# Reshaping a helical minibinder on a periplasmic binding protein

The surface this binder covers is mostly helical. Lysines and a glutamine line one end, aspartates cluster at the other, and between them lies a patch of small hydrophobic and aromatic side chains. It belongs to a periplasmic binding protein domain-containing protein from Bacillota.

Target sequence: MKKKIAYSILAGSLLSTGILAGCADVTTKDNSSNSAATEKTAKEGLAKLPPLKEEQALGEPAGVEKLELTSAEIEKIKEMKPYVGYSVHFGDIASEKVIGQAIKETVESFGGKYTLVDAQRNLNKQISDVESLILKKVDGVVAIGVDTAAFGPAVKKLNDAKIPVVLGGGPPNQGEFVSLVDPDGYGGGFEAGKALVKELKEKGIKSKSLATVGLRSYILTCEQRVRGFEDAVREEGYKIVARGQADTADQAQQEFENIMTANPDIVGAFGVYETPALGMEAAVRSSGRDDVLVVTHDLSDHLAQGMQKEGGIVVFTSSQDLYAEGKYKTLALLKKMAGGEVPKYVTVPTLATSSDNVDEVYDKVFFNK

Starting minibinder, 71 residues: DEREEELEDLIFYLQLAYQRLMRFLQNQADDNDSSSSSSGSGGGSPKDRKRFERLRERFVEAMEDLLEFLA

Predicted starting complex, target first:
């Protein structure tokens, strides 16, 4: 080996000087003048979130079974030996690296060629990256835009070159694409909500007050996760009494501490991905509460190993099926190139993950085992 | 080129498997440093041994894949 293996990842904790509650819901405060006895008046909770405009434009998603190839399509693709370019918004995070590996392996399983261009979080670089794929004469492109709406000019360049493109992350503001193939954020949130209710009932916890902590930033799949969670818990008579927003674990910890202080009857919450969920877990631990559970979405080794510990507060996650995401993005592209019908919008199911199966799920989604 | 990309992929999976194994071993060491005489979930439980063997297997497989590539 001519190069040393010298990669270390240090998780530094930043000292937070955060002082104040940001996103506490002050608009639904009930006037409790009617509470003269120990009987409580149940709050209605927060109103349902509005529909997402992207979903109105895309319609109902199809399942991944619509991307399966016929024998005739497989033969055409093997004869074609397609050259596929992958334009990734950034590839320096383990999950994005695994998705790229799945695309590569899928292309190569048909005798095709693969090339990767990494935008490194720079939209202008990504537009140039797409131009370089056109110059390399790729037969098709899979792309995840740095800014999915503003990626539209790059999609138009591919259209002008008559190169089919499959997208992830969300629809562009212009251009034609074969399909948007993304994880089922709504379904993943829904399964997390079902799991939370199940755990609360098993523990005999009577309160039905829940919260969510989403992102300050806008990401379509994260907005879908929150809506799925809320719908699932509302079906069981639970209510959302607070919605926090945080982009970091420290922000999520502070936000959830404030939420629990303002809403002492909260018994559970959804963190929109694993990093805020770990911050929310820290908030629950610092409060000394033993009647608050957290469910989330996505998987990391830190979360996976924490879920294995006795007394874990994060009891469920909807894990992205990373190899399936890369595979089905690629199959959508290849099916179109073979002349098949491809739905405009497809979702990839998540994997329900608890302490019972987290080791198997981790191997499946990170190691393709 | 394609060989350099393949090497980077092999190193990525080795690092991933190594970091998981090291986190597990560190967690086991922290649990064993508890001053209590209670028999909590310390090293040697059947579940912990099964998890260790799983993590070790991924690490060994990643190492063998890298060594095969270099041969």
């Amino acid at each position: 080996m001519k190069k040393k293996i010298a990669y270390s990842i240090l998780a530094g904790s930043l000292l937070s000087t955060g002082i104040l509650a940001g996103c506490a819901d002050v608009t639904t405060k009930d006037n409790s003048s009617n509470s003269a006895a120990t009987e409580k008046t149940a709050k209605e909770g927060l109103a349902k979130l509005p529909p997402l405009k992207e979903e109105q434009a895309l319609g109902e998603p199809a399942g991944v079974e619509k991307l399966e190839l016929t024998s005739a399509e497989i033969e055409k693709i093997k004869e074609m030996k397609p050259y596929v370019g992958y334009s990734v918004h950034f590839g320096d995070i383990a999950s994005e690296k695994v998705i790229g590996q799945a695309i590569k392996e899928t292309v190569e399983s048909f005798g095709g060629k693969y090339t990767l261009v990494d935008a490194q979080r720079n939209l202008n670089k990504q537009i140039s990256d797409v131009e370089s794929l056109i110059l390399k004469k790729v037969d098709g492109v899979v792309a995840i835009g740095v800014d999915t709406a503003a990626f539209g000019p790059a999609v138009k360049k591919l259209n002008d070159a008559k190169i089919p493109v499959v997208l992830g992350g969300g629809p562009p503001n212009q251009g034609e694409f074969v399909s948007l193939v993304d994880p089922d954020g709504y379904g993943g949130g829904f399964e997390a909500g079902k799991a939370l209710v199940k755990e609360l009932k098993e523990k005999g916890i009577k309160s039905k007050s829940l919260a969510t902590v989403g992102l300050r930033s806008y990401i379509l799949t994260c907005e879908q996760r929150v809506r799925g969670f809320e719908d699932a818990v509302r079906e069981e008579g639970y209510k959302i009494v607070a919605r926090g927003q945080a982009d970091t674990a420290d922000q999520a910890q502070q936000e959830f501490e404030n939420i629990m202080t303002a809403n002492p009857d909260i018994v559970g919450a959804f963190g929109v991905y694993e990093t805020p969920a770990l911050g929310m877990e820290a908030a629950v631990r610092s409060s000394g509460r033993d009647d608050v559970l957290v469910v989330t979405h996505d998987l990391s080794d830190h979360l996976a190993q924490g879920m294995q510990k006795e007394g874990g507060i994060v009891v469920f996650t909807s894990s992205q099926d990373l190899y399936a995401e890369g595979k089905y993005k690629t199959l959508a592209l290849l099916k179109k190139m073979a002349g098949g019908e491809v739905p405009k919008y497809v979702t990839v199911p998540t994997l329900a993950t608890s302490s019972d199966n987290v080791d198997e799920v981790y191997d499946k989604v990170f190691f393709n085992k | 080129d394609e060989r350099e990309e393949e090497l980077e992929d092999l190193i990525f999976y080795l690092q991933l498997a190594y970091q998981r194994l090291m986190r597990f071993l560190q967690n086991q060491a922290d649990d064993n440093d508890s001053s209590s005489s209670s028999s909590g979930s310390g090293g040697g439980s059947p579940k912990d041994r099964k998890r260790f063997e799983r993590l070790r297997e991924r690490f060994v497989e990643a190492m063998e894949d890298l060594l095969e590539f270099l041969a």

The binder's helix 1 runs from the target's Lys97 and Lys104, across Phe366 and Phe367, to Asp301 and Gln305. Helix 3 presents arginines to the target's Asp359 and Asp363. All structures and binding outcomes here come from computation, and none has been measured. Each mutant is built on the best design so far, the incumbent, and compared with it.

## Arg51→Lys and Arg58→Tyr

Both replacements fall in helix 3. Arg51 hydrogen-bonds to the target's Gln308 and forms a salt bridge with Asp359, while Arg58 pairs with Asp363 and rests against Phe367 and Lys369.

The mutant scores level with the incumbent and is set aside. Lys51 keeps both polar interactions, and Tyr58 keeps the same neighbors, with a hydrogen bond in place of the salt bridge. These near equivalents may explain the tie, although the binder's Arg20 loses its bridge to Asp301.

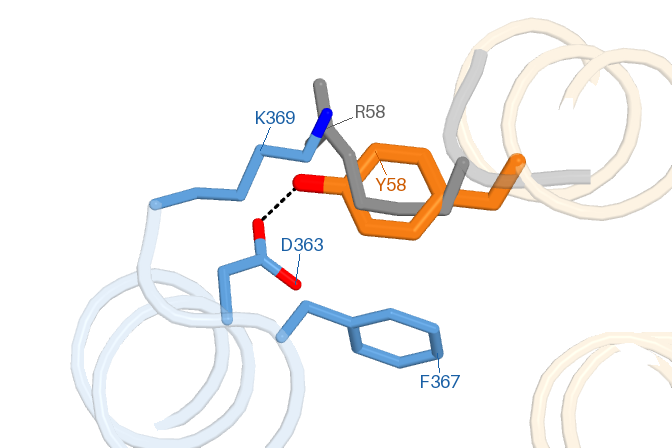
Arg58→Tyr beside the target's Asp363, Phe367 and Lys369, with the old side chain gray, the new one orange and target residues blue. These views use one predicted model apiece and draw its polar contacts as dashes; the text counts only contacts that most of the models share.

## Gln15→Ser

Gln15, in helix 1, has no lasting contact with the target. Shortening it leaves predicted binding about the same. Serine finds no partner either, so the interface probably notices little, and Gln15 stays.

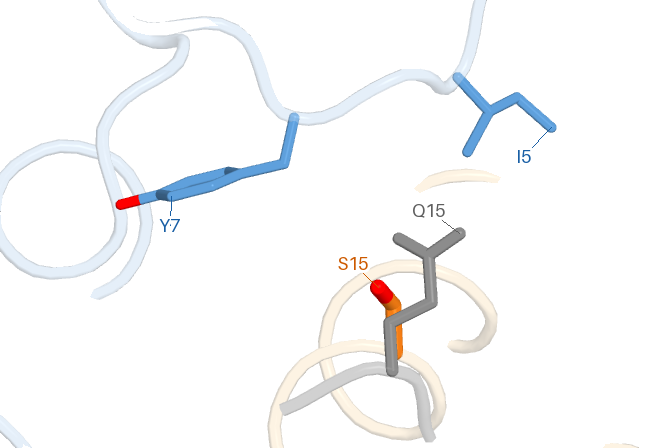
Gln15→Ser, with the target's Ile5 and Tyr7.

## Glu8→Asp and Asp9→Phe

Early in helix 1, Glu8 has no steady partner, while Asp9 forms salt bridges with the target's Lys97 and Lys104.

The pair is predicted to improve binding, and this mutant becomes the incumbent. Phe9 lies against Lys97 and Gln101, and Asp8 remains unengaged. Lysine and glutamine have hydrocarbon stems that a ring can cover, which may be worth more than exposed salt bridges competing with water. Phe9 is the likelier contributor, but neither replacement is tested alone.

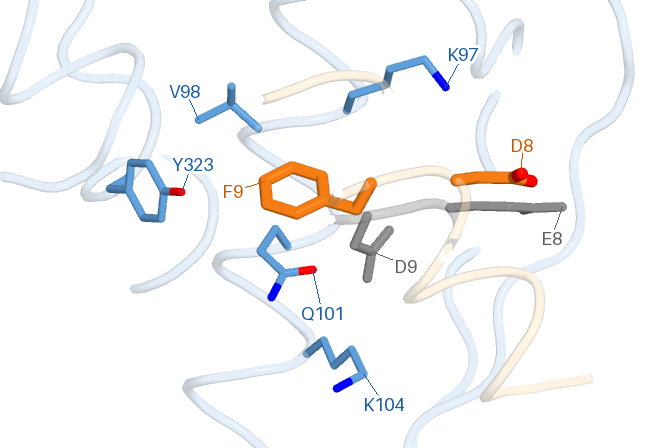
Asp9→Phe and Glu8→Asp, with the target's Lys97, Val98, Gln101 and Lys104.

## Glu5→Gln, Phe12→Met and Tyr13→Gln

Along the same helix, Glu5 grazes the target's Tyr114 and Leu116. Phe12 covers Ala94, Lys97 and Val98, and Tyr13 hydrogen-bonds to Tyr323 while leaning on Phe367.

This mutant scores above the incumbent, and all three replacements carry forward. Gln5 hydrogen-bonds to Tyr114 and meets Leu116, and Met12 nestles against the target's Leu15, Ala94 and Lys97. Gln13 retains the tyrosine's partners and adds a hydrogen bond to the backbone of Phe366.

The binder also shifts, bringing its Glu6 to the target's Gln101 and Lys104, and its Asp8 to Lys97. Exchanging two rigid rings for flexible chains may let the helix settle better, though the credit cannot be divided.

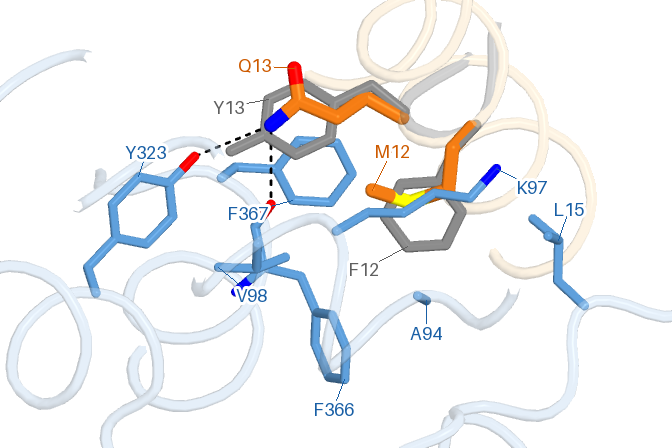
Phe12→Met and Tyr13→Gln, with the old binder overlaid on the new pose, near the target's Ala94, Lys97, Tyr323, Phe366 and Phe367.

## Leu16→Ile, Asp30→Phe and Arg58→Ser

In helix 1, Leu16 touches the target's Leu15, Ala94 and Phe366, and Asp30 has no regular contact. In helix 3, Arg58 still bridges to Asp363 and lies along Phe367 and Lys369.

Together the replacements are predicted to impair binding, so none is kept. Ile16 contacts Tyr362 and Phe367 instead, Phe30 finds no partner, and Ser58 only brushes Phe367. Losing the long side chain at 58 is a plausible cost, since the earlier mutant with tyrosine there kept its packing and tied. Isoleucine, branched close to the backbone, may also fit less well.

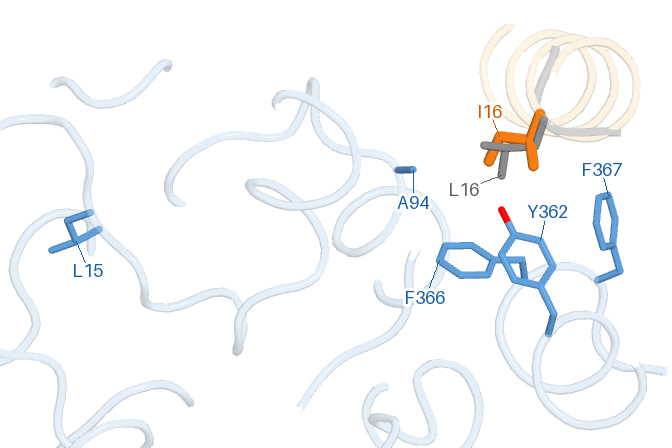
Leu16→Ile among the target's Leu15, Ala94, Tyr362, Phe366 and Phe367.

## Glu61→Asp

In the incumbent, Glu61 of helix 3 only just reaches the target's Lys369. The mutant scores about the same and is not adopted. The shorter aspartate loses that touch, which was probably worth little. New contacts between helix 1 and the target's N-terminal segment bring no evident gain.

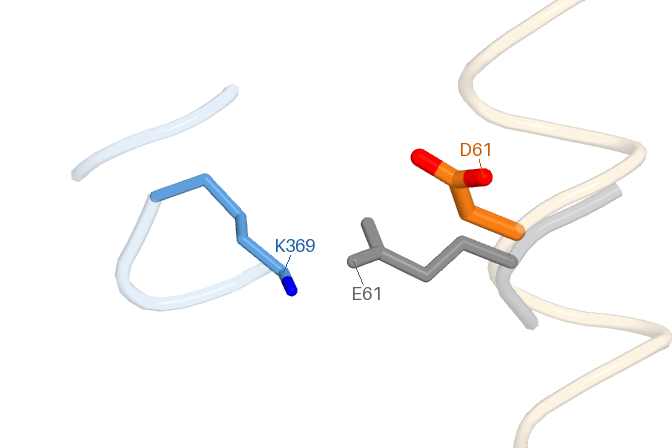
Glu61→Asp, with the target's Lys369.

## Gln13→His, Arg51→Ile and Arg54→Tyr

Gln13 hydrogen-bonds to the target's Tyr323 and the Phe366 backbone. On helix 3, Arg51 engages Gln308 and bridges to Asp359, while Arg54 lies over Asp359 and Glu360 and bridges to Asp363.

The mutant scores far below the incumbent and is dropped. His13 keeps the backbone bond but loses Tyr323, and Ile51 merely rests on Gln308. Tyr54 hydrogen-bonds to Asp363 and the Asp359 backbone, but has no charge to offer. Several helix 1 contacts also disappear. Removing two positive charges from an acidic patch is a likely cause, although the histidine may share the blame.

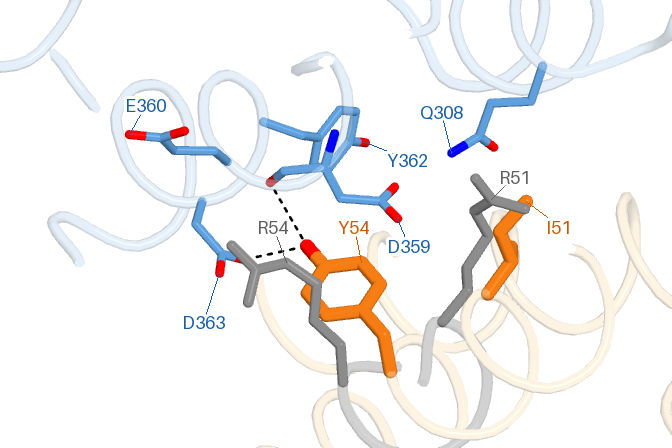
Arg54→Tyr and Arg51→Ile, facing the target's Gln308, Asp359, Glu360 and Asp363.

## Asp33→Trp

Asp33 sits in a binder loop without a stable target contact. With tryptophan there, predicted binding is essentially unchanged, and the incumbent stands. The ring finds no steady partner, suggesting that bulk adds little unless it is held against a surface.

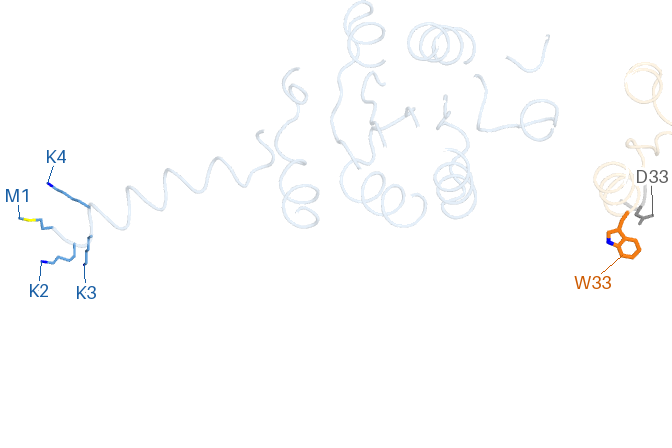
Asp33→Trp, with the target's Met1, Lys2, Lys3 and Lys4.

## Glu2→Arg and Asp8→Thr

At the start of helix 1, Glu2 skims the target's Tyr114 and Thr115, and Asp8 forms a salt bridge with Lys97.

The result is a tie, so neither replacement is retained. The pose shifts, leaving Arg2 in faint contact with Lys104, Glu108 and Tyr114. Thr8 still touches Lys97 without the charge pairing, which hints that this bridge is dispensable.

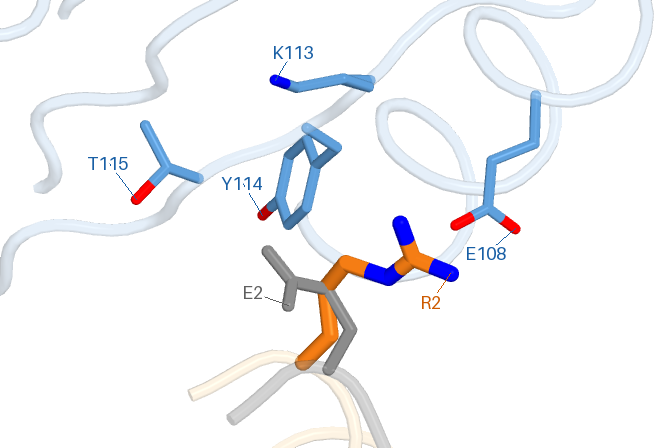
Glu2→Arg near the target's Glu108, Lys113, Tyr114 and Thr115.

## Ala17→Val

Ala17, midway along helix 1, sets its methyl group against the target's Phe367. Valine is predicted to impair binding, and alanine stays.

Although larger, Val17 makes only glancing contact with the ring. Its branched side chain probably fits this close approach poorly, and valine is also less comfortable in a helix than alanine.

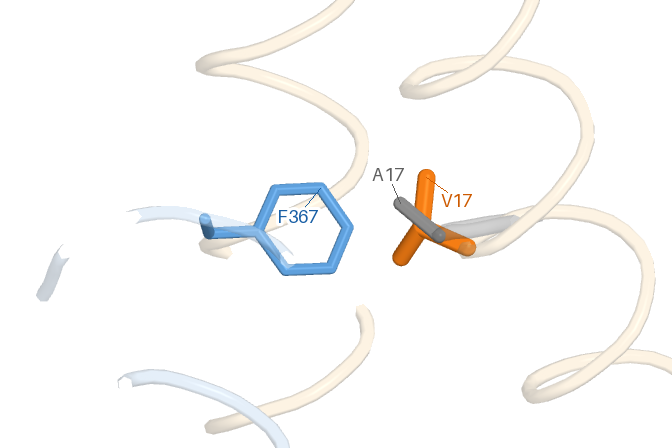
Ala17→Val beside the target's Phe367.

## Leu55→Phe

Leu55 lies among the arginines of helix 3 and makes no consistent target contact. The mutant scores above the incumbent and takes its place.

Phe55 reaches the target's Asp359, and nearby polar contacts rearrange. The binder's Arg20 trades salt bridges with Asp301 and Asp359 for one with Asp363 and a hydrogen bond to the Asp359 backbone. Its Lys47 takes over from Arg51 in hydrogen-bonding to Gln308. The gain belongs to this single replacement, but could arise from the added packing, the rearrangement or both.

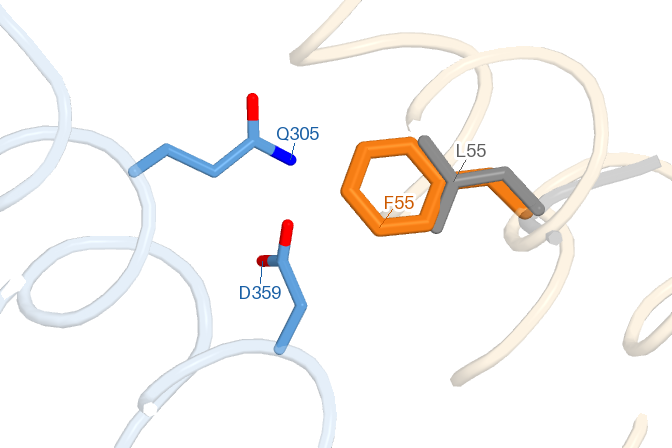
Leu55→Phe, with the target's Gln305 and Asp359.

## Glu2→Asp, Ile11→Thr and Glu64→Gln

The binder's Glu2 now sits near the like-charged Glu108 of the target. Ile11 in helix 1 and Glu64 in helix 3 lack steady partners.

Predicted binding holds level, and the incumbent remains. Asp2 gains a salt bridge with Lys104 but stays close to Glu108, so repulsion may limit any benefit. Thr11 and Gln64 stay out of the interface.

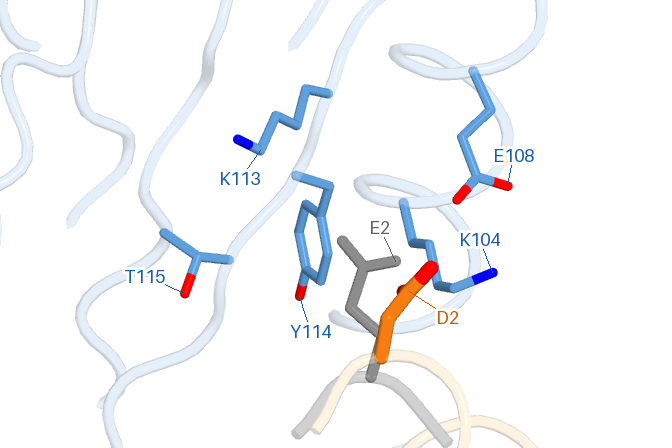
Glu2→Asp near the target's Lys104, Glu108 and Tyr114.

## Glu6→Gln and Arg49→Lys

Glu6 in helix 1 hydrogen-bonds to the target's Gln101 and bridges to Lys104. Arg49 in helix 3 has no persistent contact.

This mutant scores on a par with the incumbent and is passed over. Gln6 hydrogen-bonds to both of the glutamate's partners, plausibly making up for the lost charge, while Lys49 remains unengaged.

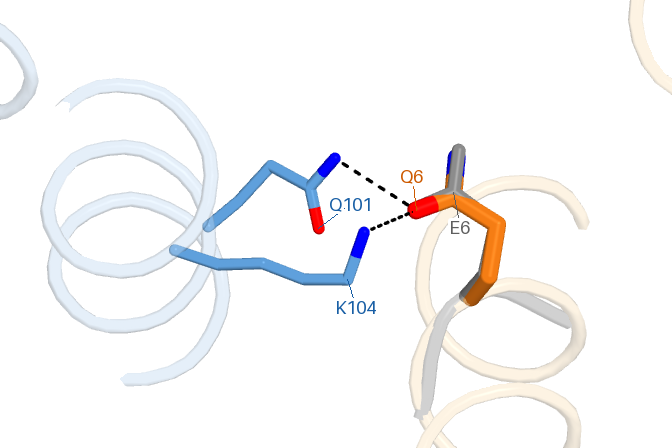
Glu6→Gln in the double mutant, with the target's Gln101 and Lys104.

## Glu6→Gln alone

Here Glu6, the partner of the target's Gln101 and Lys104, is replaced while Arg49 stays. Predicted binding shows no clear change, and Glu6 is retained. Gln6 again bonds to both residues, suggesting that a neutral hydrogen-bonding group serves as well here as a charged one.

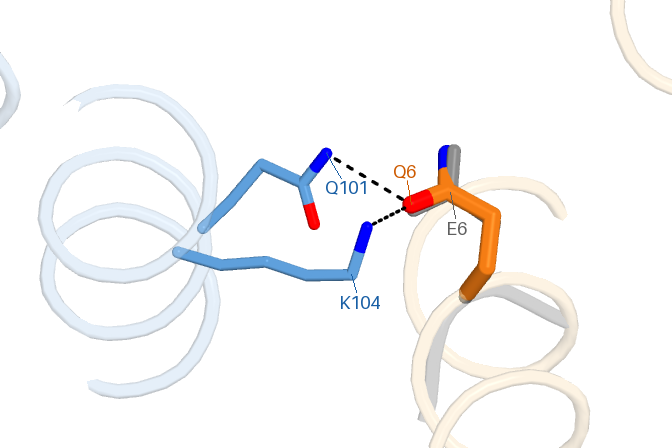
Glu6→Gln alone, with the target's Gln101 and Lys104.

## The final design

The best design overall is the Leu55→Phe mutant, which also inherits Glu5→Gln, Glu8→Asp, Asp9→Phe, Phe12→Met and Tyr13→Gln. It scores far above the starting design, and its interface is predicted with confidence.

Final sequence: DEREQELDFLIMQLQLAYQRLMRFLQNQADDNDSSSSSSGSGGGSPKDRKRFERFRERFVEAMEDLLEFLA

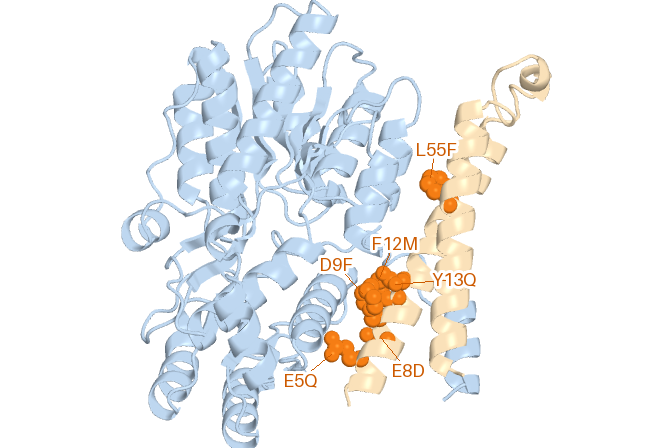
The final complex, with the target pale blue, the binder pale orange and side chains that differ from the start as orange spheres.

## What this target wants from a binder

On helix 1, the predictions favor a hydrophobic stripe of Phe9, Met12, Leu16 and Ala17, running from the target's Lys97 and Ala94 to Phe366 and Phe367. Glutamines at 5 and 13 add hydrogen bonds, and position 6 accepts glutamate or glutamine. The support for positions 5, 9, 12, 13 and 16 comes only from combined replacements.

At the acidic end, the predictions favor positive charge. The binder's arginines at 20, 23, 51, 54 and 58 pair with the target's Asp301, Asp359, Glu360 and Asp363, with a phenylalanine at 55 alongside. Lysine at 51 and tyrosine at 58 are tolerated together, while 20 and 23 are untested.

The predictions argue against valine at 17, against isoleucine at 16 combined with serine at 58, and most strongly against neutralizing both 51 and 54 alongside histidine at 13. The replacements tried at peripheral positions such as 2, 15, 33 and 61 offer no predicted gain.